Side-chain changes in a minibinder against an Alteromonadales DUF3240 protein

The starting design was a 94-residue minibinder that laid two helices against a DUF3240 domain-containing protein from Alteromonadales. All structures here were predicted, and each verdict on binding was computed from them rather than measured.

Target sequence: MFSSSLVFTFIVPKKHKDDVIDQLMLSDIASGFNIFPIMGYSKKHSAFSLEEQVRGYKDMLKFEVVIEQCELEKLKEELKLLFTTIKIRYWTTTITETGHL

Starting binder sequence: GVNLSEEEKRQARFILRQILKKMPELRKKHLAFIQKRSHIFYKYWAIEGLSDEEREAKVRAELLERYPEHVKKIAKLLKKAIDKVLELRAKGLQ

Here is the predicted structure of the unmutated complex.
């Protein structure tokens, strides 16, 4: 049985960008990651500032990290330590094949 | 004091990370530090009635109070990273 790679995807507020980048770059897990600016829409405005409530969205960043299945729980633990007081939405996606051309 | 573009600030942070990767003991301390910084950050963002600048100032002040040696060490390394960015800028103007 071979370990398969997967994409670990998570969403964080933009203000946490540098802390997340530092965590991922200095961690022993994962060789790299991608960051996508996104507009976070929600039907609930309880966490939105007044300006965010007027425009209707929150500035967020989506991170995609390619990891091995065996690294998943350790990466989750590292991120939990970084974000002790907020909920972070995440999901994983299996990878059929990965490589470099 | 020299003003850095946003790109130059990112370059300085990248260089700092490369320095830290070569210093395993300090790297480990810095990972613990950023986790504490995140906790302190959330404490101040939970306080209503402050501007973001005020919250950032309070975070910086608490970090300096709690971790003065680490803050000083990282600032010194960041200075080296900035000097490298400025050196590269000067060469690009030639």
């Amino acid at each position: 049985m071979f370990s398969s790679s997967l994409v670990f995807t998570f969403i964080v507020p933009k203000k946490h960008k540098d802390d997340v980048i530092d965590q991922l770059m200095l961690s022993d897990i994962a060789s790299g990651f991608n960051i996508f600016p996104i507009m976070g829409y929600s039907k609930k405005h309880s966490a939105f500032s007044l300006e965010e409530q007027v425009r209707g969205y929150k500035d967020m960043l989506k991170f995609e990290v390619v990891i091995e299945q065996c690294e998943l729980e350790k990466l989750k633990e590292e991120l939990k330590l970084l974000f002790t007081t907020i909920k972070i939405r995440y999901w994983t996606t299996t990878i059929t094949e990965t490589g470099h051309l | 004091g020299v003003n850095l573009s946003e790109e130059e600030k990112r370059q300085a942070r990248f260089i700092l990370r490369q320095i830290l990767k070569k210093m395993p003991e300090l790297r480990k301390k810095h990972l613990a530090f950023i986790q504490k910084r995140s906790h302190i950050f959330y404490k101040y963002w939970a306080i209503e009635g402050l501007s973001d600048e005020e919250r950032e100032a309070k975070v910086r002040a608490e970090l300096l109070e709690r971790y003065p040696e680490h803050v000083k060490k990282i600032a010194k390394l960041l200075k080296k990273a900035i000097d490298k960015v400025l050196e590269l800028r000067a060469k690009g103007l030639q």

On the binder's first helix, Arg13 and Arg17 formed salt bridges with target Asp18 and Asp22, and Leu20 touched target Leu26. The second helix supplied the rest. Its Arg27, Leu31, Ile34 and Arg37 followed the target's acidic helix and the adjoining loop, between Asp19 and Asp28. Binder Gln35, Ser38, His39 and Tyr42 faced target Leu81 to Ile86, where another helix runs into a loop, while binder Phe41 and Trp45 rested on target Lys15. Each variant was made from the best design so far, called the template, and compared with it.

1. Arg17Lys and Ile34Asn were made together. Arg17 had lain across target Ile21 and Met25 and paired with Asp22, which binder Ile34 also touched. Predicted affinity was lower. The variant could not be placed reliably on the target, and the cost cannot be divided between shortening the cation and making position 34 polar.

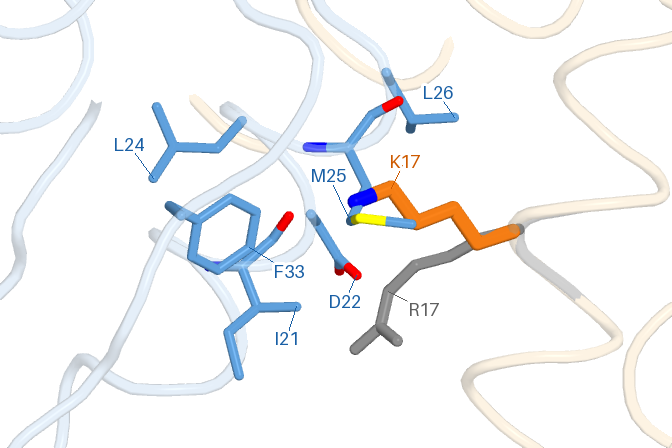
Arg17Lys overlaid on the template's pose, with the old side chain gray, the new one orange, and target residues including Ile21, Asp22 and Met25 blue. In every panel, a dashed line is a polar contact in that particular model; some don't hold up in repeat predictions, and the text doesn't count them.

2. Leu31Tyr replaced a second-helix leucine that sat against target Gln23 and Leu26. The change was predicted to be harmful. No dependable pose emerged, but a rigid phenol ring may fit poorly in the space that leucine occupied.

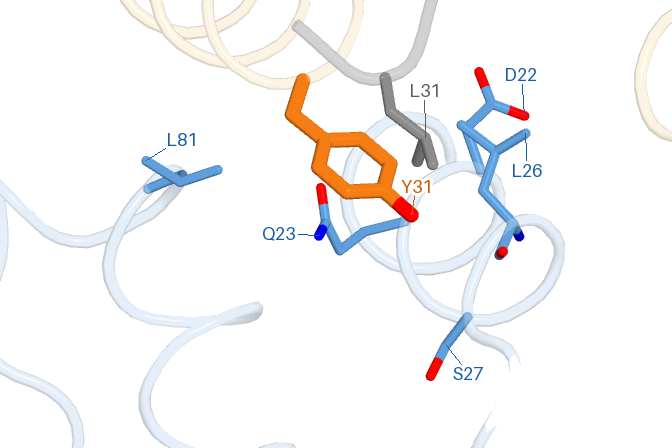
Leu31Tyr beside target Asp22, Gln23 and Leu26.

3. Arg27Tyr was paired with Tyr42Leu. Arg27 had lain against target Leu26, hydrogen-bonded to its backbone and bridged to Asp28; Tyr42 had hydrogen-bonded to target His16 and touched Thr85 and Ile86. The pair lowered predicted affinity and left the binding mode uncertain. Either the lost charge or the lost hydroxyl-bearing ring could have been responsible.

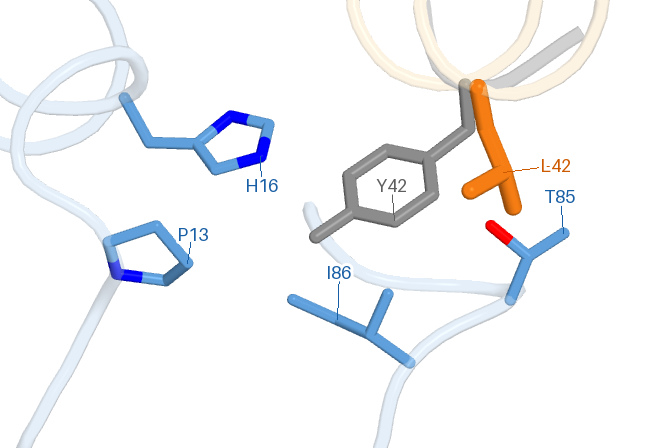
Tyr42Leu overlaid on the template's pose, near target His16, Thr85 and Ile86.

4. Ile34Tyr and Gln35Asn altered neighbours on the second helix. Ile34 had touched target Asp22, while Gln35 had hydrogen-bonded to target Gln23 and leaned on Leu81 and Leu82. Predicted affinity fell. Without a trustworthy pose, crowding by the tyrosine and the shorter reach of asparagine remain only possibilities.

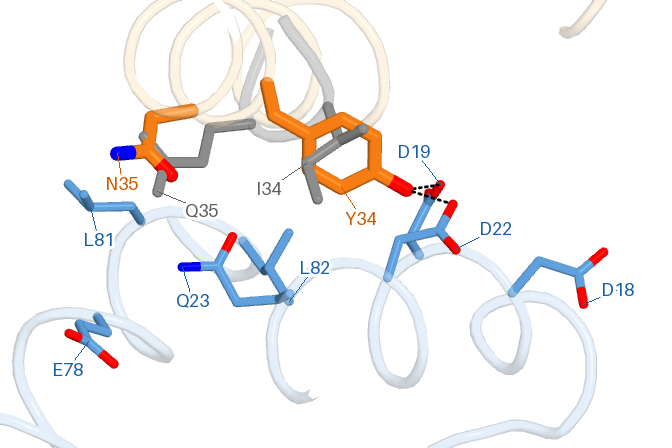
Ile34Tyr and Gln35Asn with target Asp22, Gln23, Leu81 and Leu82.

5. Leu20Trp and Leu31Ile changed the leucines that approached target Leu26 from the two binder helices, Leu31 also reaching target Gln23. Together they were predicted to be harmful. The new contacts could not be assigned, though added bulk or altered branching might have disturbed the fit around Leu26.

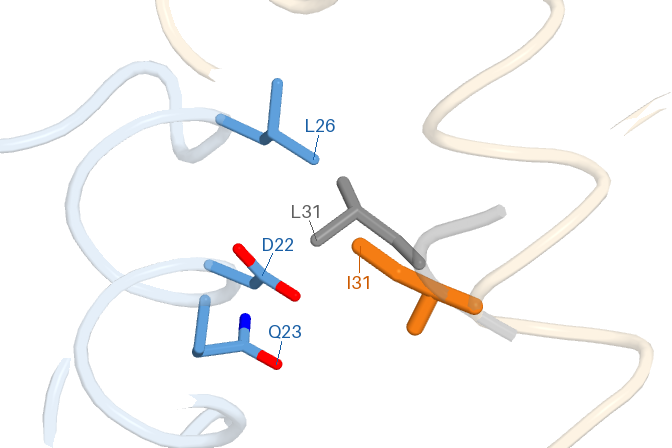
Leu31Ile overlaid on the template's pose, near target Asp22, Gln23 and Leu26.

6. Phe41Trp enlarged the ring resting on target Lys15 and His16. It was predicted to be harmless but offered no gain, so the template kept phenylalanine. The indole touched only Lys15, suggesting that extra aromatic surface had little to engage on this polar loop.

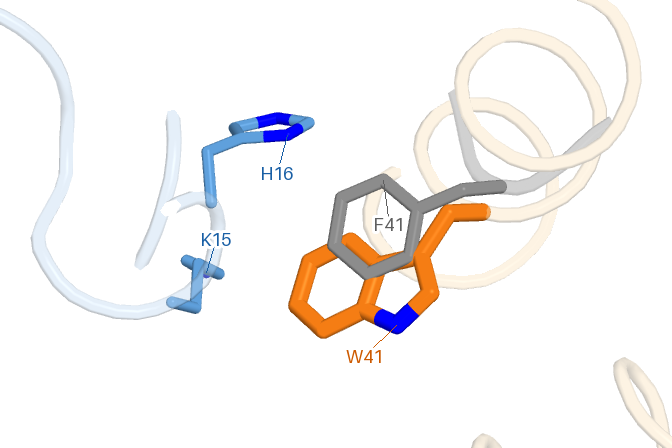
Phe41Trp next to target Lys15 and His16.

7. Tyr42Glu put an acid in place of the ring that contacted target His16, Thr85 and Ile86. Predicted affinity was much higher, and this variant became the template. Glu42 hydrogen-bonded to the target backbone at Thr84, Thr85 and Ile86 and to the threonine side chains, and both it and binder His39 now touched target Phe83. The loop's amides and hydroxyls probably form a nest of donors well suited to a carboxylate.

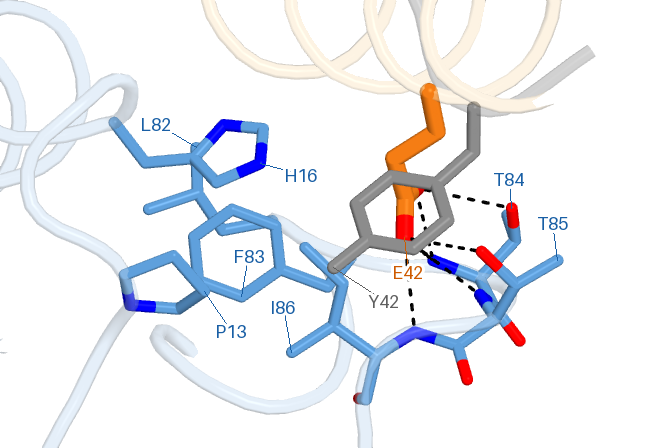
Tyr42Glu with target His16 and the segment from Leu82 to Ile86.

8. Ile34Leu moved the branch point of a side chain lying on target Asp22. Predicted affinity dropped. Leu34 still touched Asp22, but binder Arg37 lost its salt bridge to that residue and binder Gln35 left target Leu82. The different shape seems to have unsettled its neighbours.

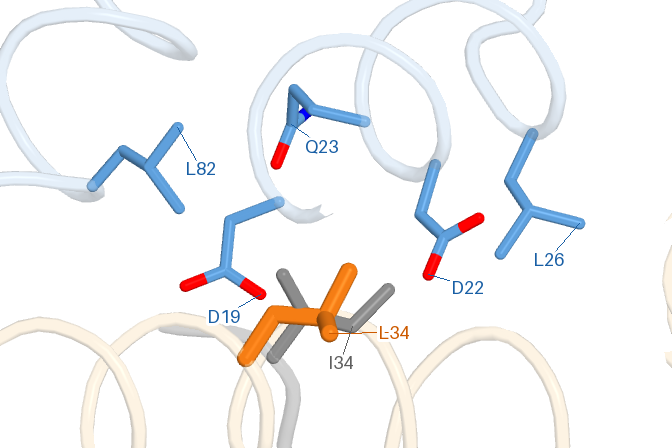
Ile34Leu among target Asp19, Asp22, Gln23 and Leu82.

9. Glu42Lys reversed the charge of the residue bonded to the target loop from Thr84 to Ile86. This was predicted to be very harmful, and no convincing complex was obtained. Lysine's ammonium group cannot accept hydrogen bonds, so it presumably had nothing to offer the loop's donors.

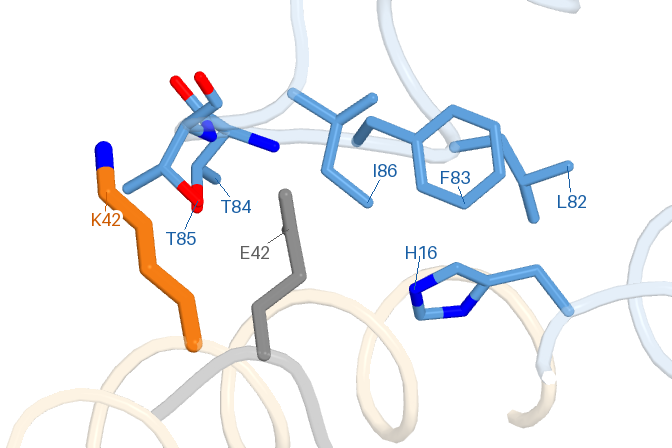
Glu42Lys overlaid on the template's pose, near target Thr84, Thr85 and Ile86.

10. Arg13Leu removed a first-helix charge that, in this template, only grazed target Asp18. Predicted affinity was essentially unchanged, and arginine stayed. Leu13 found no lasting partner, and binder Glu42 lost its packing against target Thr84. Position 13 appeared to contribute little.

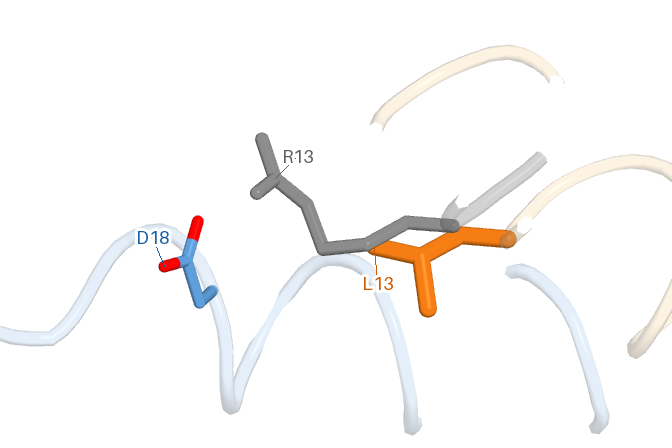
Arg13Leu opposite target Asp18.

11. Arg17Trp replaced the arginine that paired with target Asp22 and touched Met25. Predicted affinity rose sharply, and the change was carried forward. Trp17 spread over target Ile21, Met25 and Leu26 and hydrogen-bonded to Asp22, while binder Arg13 gained a hydrogen bond to the backbone of target Asp18. The indole likely suited this spot because it could cover a hydrophobic patch and still donate to the adjacent acid.

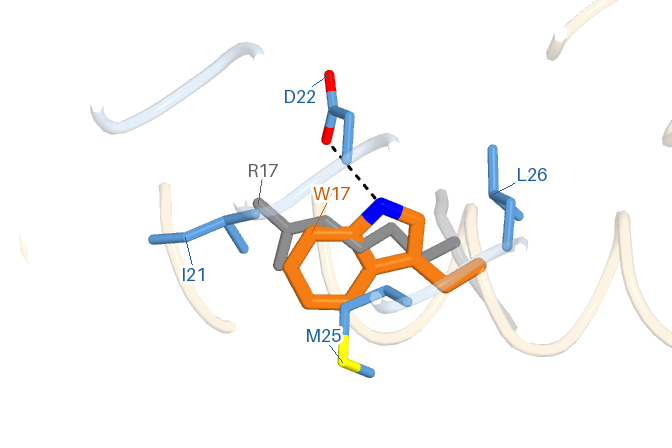
Arg17Trp with target Ile21, Asp22, Met25 and Leu26.

12. Arg27Lys was combined with Glu42Lys. Arg27 had bonded to the backbone of target Leu26 and Ser27 and paired with Asp28, while Glu42 had held the target's threonine loop. Predicted affinity was far lower. Lys27 kept all but the Ser27 bond, whereas Lys42 merely lay against target Ile86, and binder His30, Ser38 and His39 lost packing contacts. Given variant 9, the charge reversal probably did most of the damage.

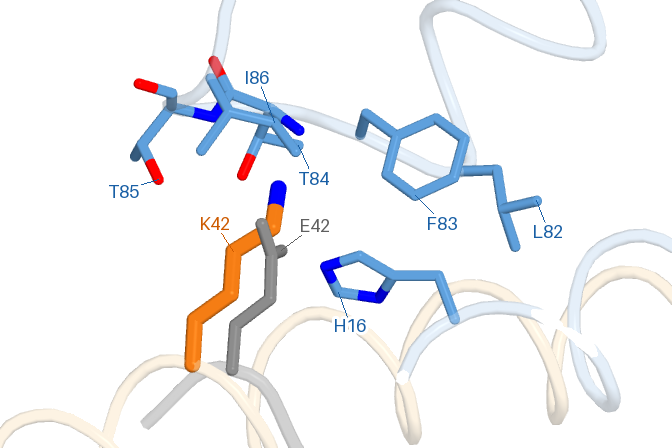
Glu42Lys facing the target loop from Phe83 to Ile86.

13. Ile34Val and Phe41Arg changed the residues touching target Asp22 and target Lys15 and His16, respectively. The combination was predicted to be helpful, and both entered the template. Val34 touched target Asp19 as well as Asp22. Arg41 kept the ring's packing partners, hydrogen-bonded to the Lys15 backbone and formed a salt bridge with Asp19. Elsewhere, binder Phe14 reached target Met25 and binder Ser38 bonded to target His16, although Gln35 lost target Leu82. The new charge pairing is a plausible reason, but neither change was tested alone.

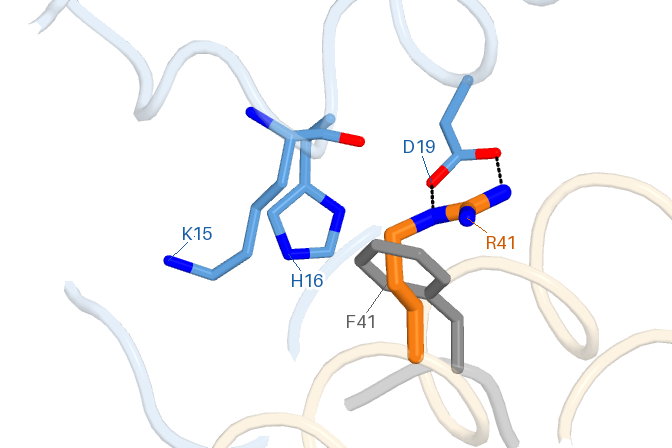
Phe41Arg beside target Lys15, His16 and Asp19.

14. Leu31Ile came with Arg37Lys. Leu31 had contacted target Gln23 and Leu26, and Arg37 had bridged target Asp19 and Asp22. The variant had lower predicted affinity. Lys37 retained those salt bridges, while Ile31 kept Leu26 but lost Gln23. Poorer packing would agree with variant 5, though lysine may also have been an imperfect substitute.

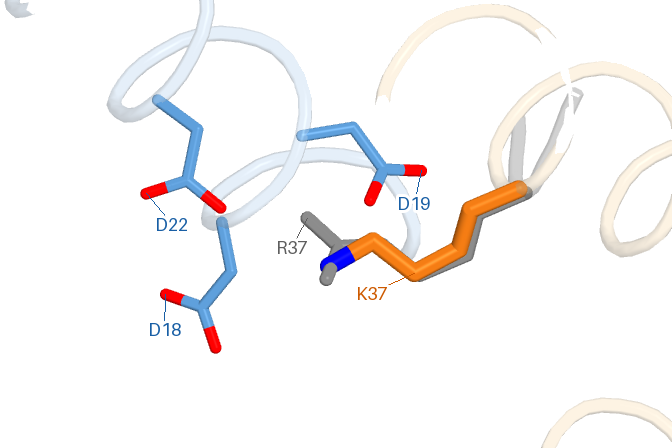
Arg37Lys facing target Asp18, Asp19 and Asp22.

15. Arg13Lys shortened a side chain that by now paired with target Asp18 and Asp22. The change was predicted to be neutral and was not kept. Lys13 bridged only to Asp22, and binder His39 picked up target Leu82. As with leucine here, the result suggested a tolerant position.

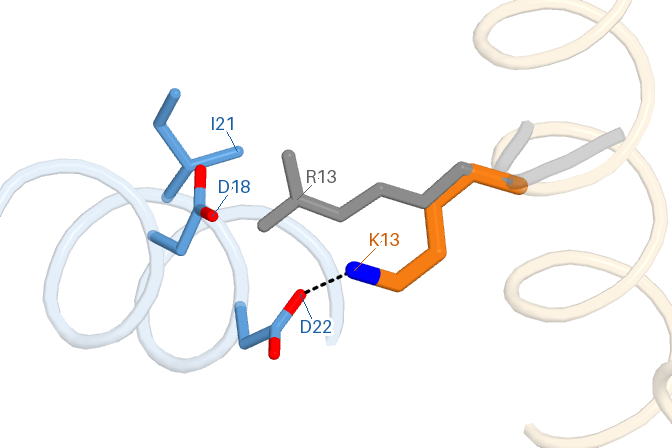
Arg13Lys near target Asp18, Ile21 and Asp22.

16. Trp17Asn and Arg41Ser put small polar residues on both helices. Trp17 had contacted target Ile21, Asp22, Met25 and Leu26, and Arg41 had engaged target Lys15, His16 and Asp19. Predicted affinity went down. Asn17 reached only Met25, and Ser41 just brushed Asp19. Binder Val34 lost Asp19 and Ser38 lost His16, while binder Gln35 and His39 gained contacts with target Leu82. Both replacements were probably too short, though their effects cannot be separated.

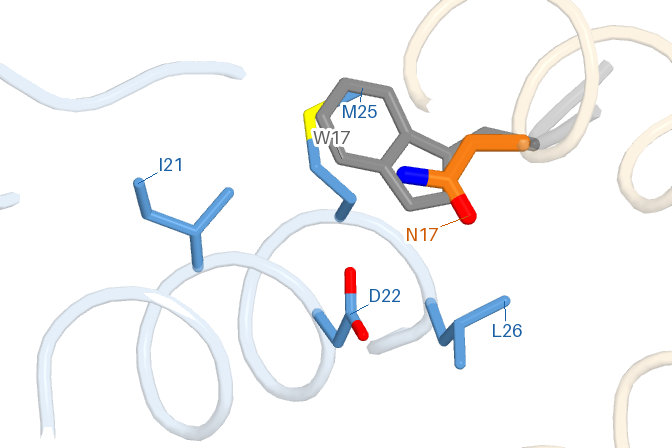
Trp17Asn with target Ile21, Asp22, Met25 and Leu26.

17. Lys21Arg changed a first-helix residue that scarcely reached target Met25. Predicted affinity stayed about level, and the template was retained. Arg21 hydrogen-bonded to the Met25 backbone, but that bond may have been worth little more than the one to water it would replace.

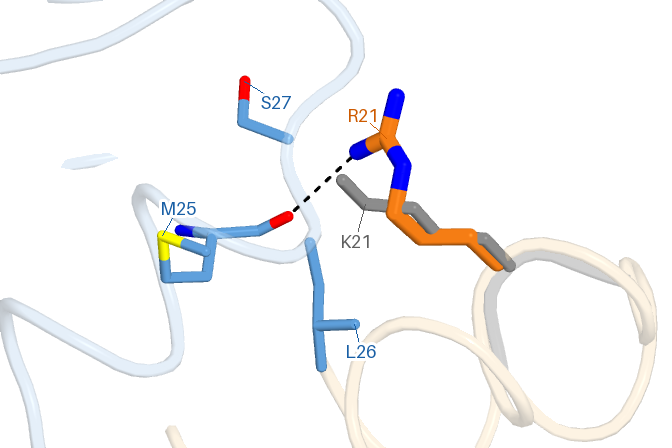
Lys21Arg near target Met25, Leu26 and Ser27.

The best design overall was variant 13, carrying Arg17Trp, Ile34Val, Phe41Arg and Tyr42Glu. Its predicted affinity was far higher than that of the starting design, and its interface was modelled with confidence.

Final binder sequence: GVNLSEEEKRQARFILWQILKKMPELRKKHLAFVQKRSHIREKYWAIEGLSDEEREAKVRAELLERYPEHVKKIAKLLKKAIDKVLELRAKGLQ

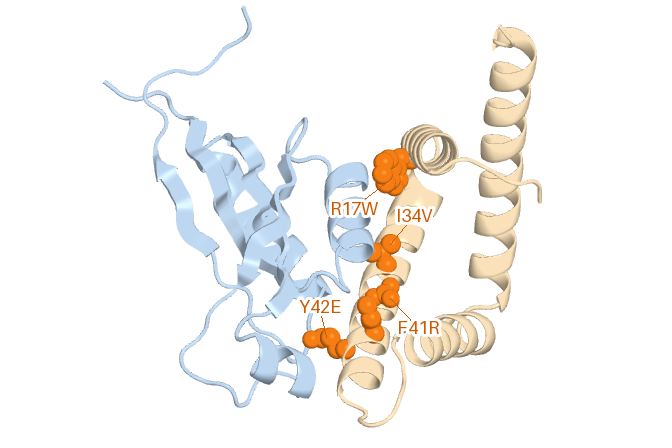
The whole final complex, with the target pale blue, the binder pale orange and the side chains that differ from the start as orange spheres.

Against this target, the predictions most clearly favor glutamate at binder position 42, accepting hydrogen bonds from the target loop at Thr84 to Ile86, and tryptophan at 17, covering target Ile21, Met25 and Leu26 while bonding to Asp22. They also favor compact aliphatic residues against the target's acidic helix, with leucine at 31 and valine or isoleucine at 34. Arginines at binder positions 27, 37 and 41 complement target Asp28, Asp22 and Asp19, although the evidence for them comes only from paired changes. Binder positions 13 and 21 tolerated the substitutions tried.

The main thing the predictions advise against is lysine at 42, followed by tyrosine at 31 and leucine at 34. Small polar residues at 17 and 41 together were also disfavored, as were the combinations that placed asparagine or tyrosine at 34, or isoleucine at 31.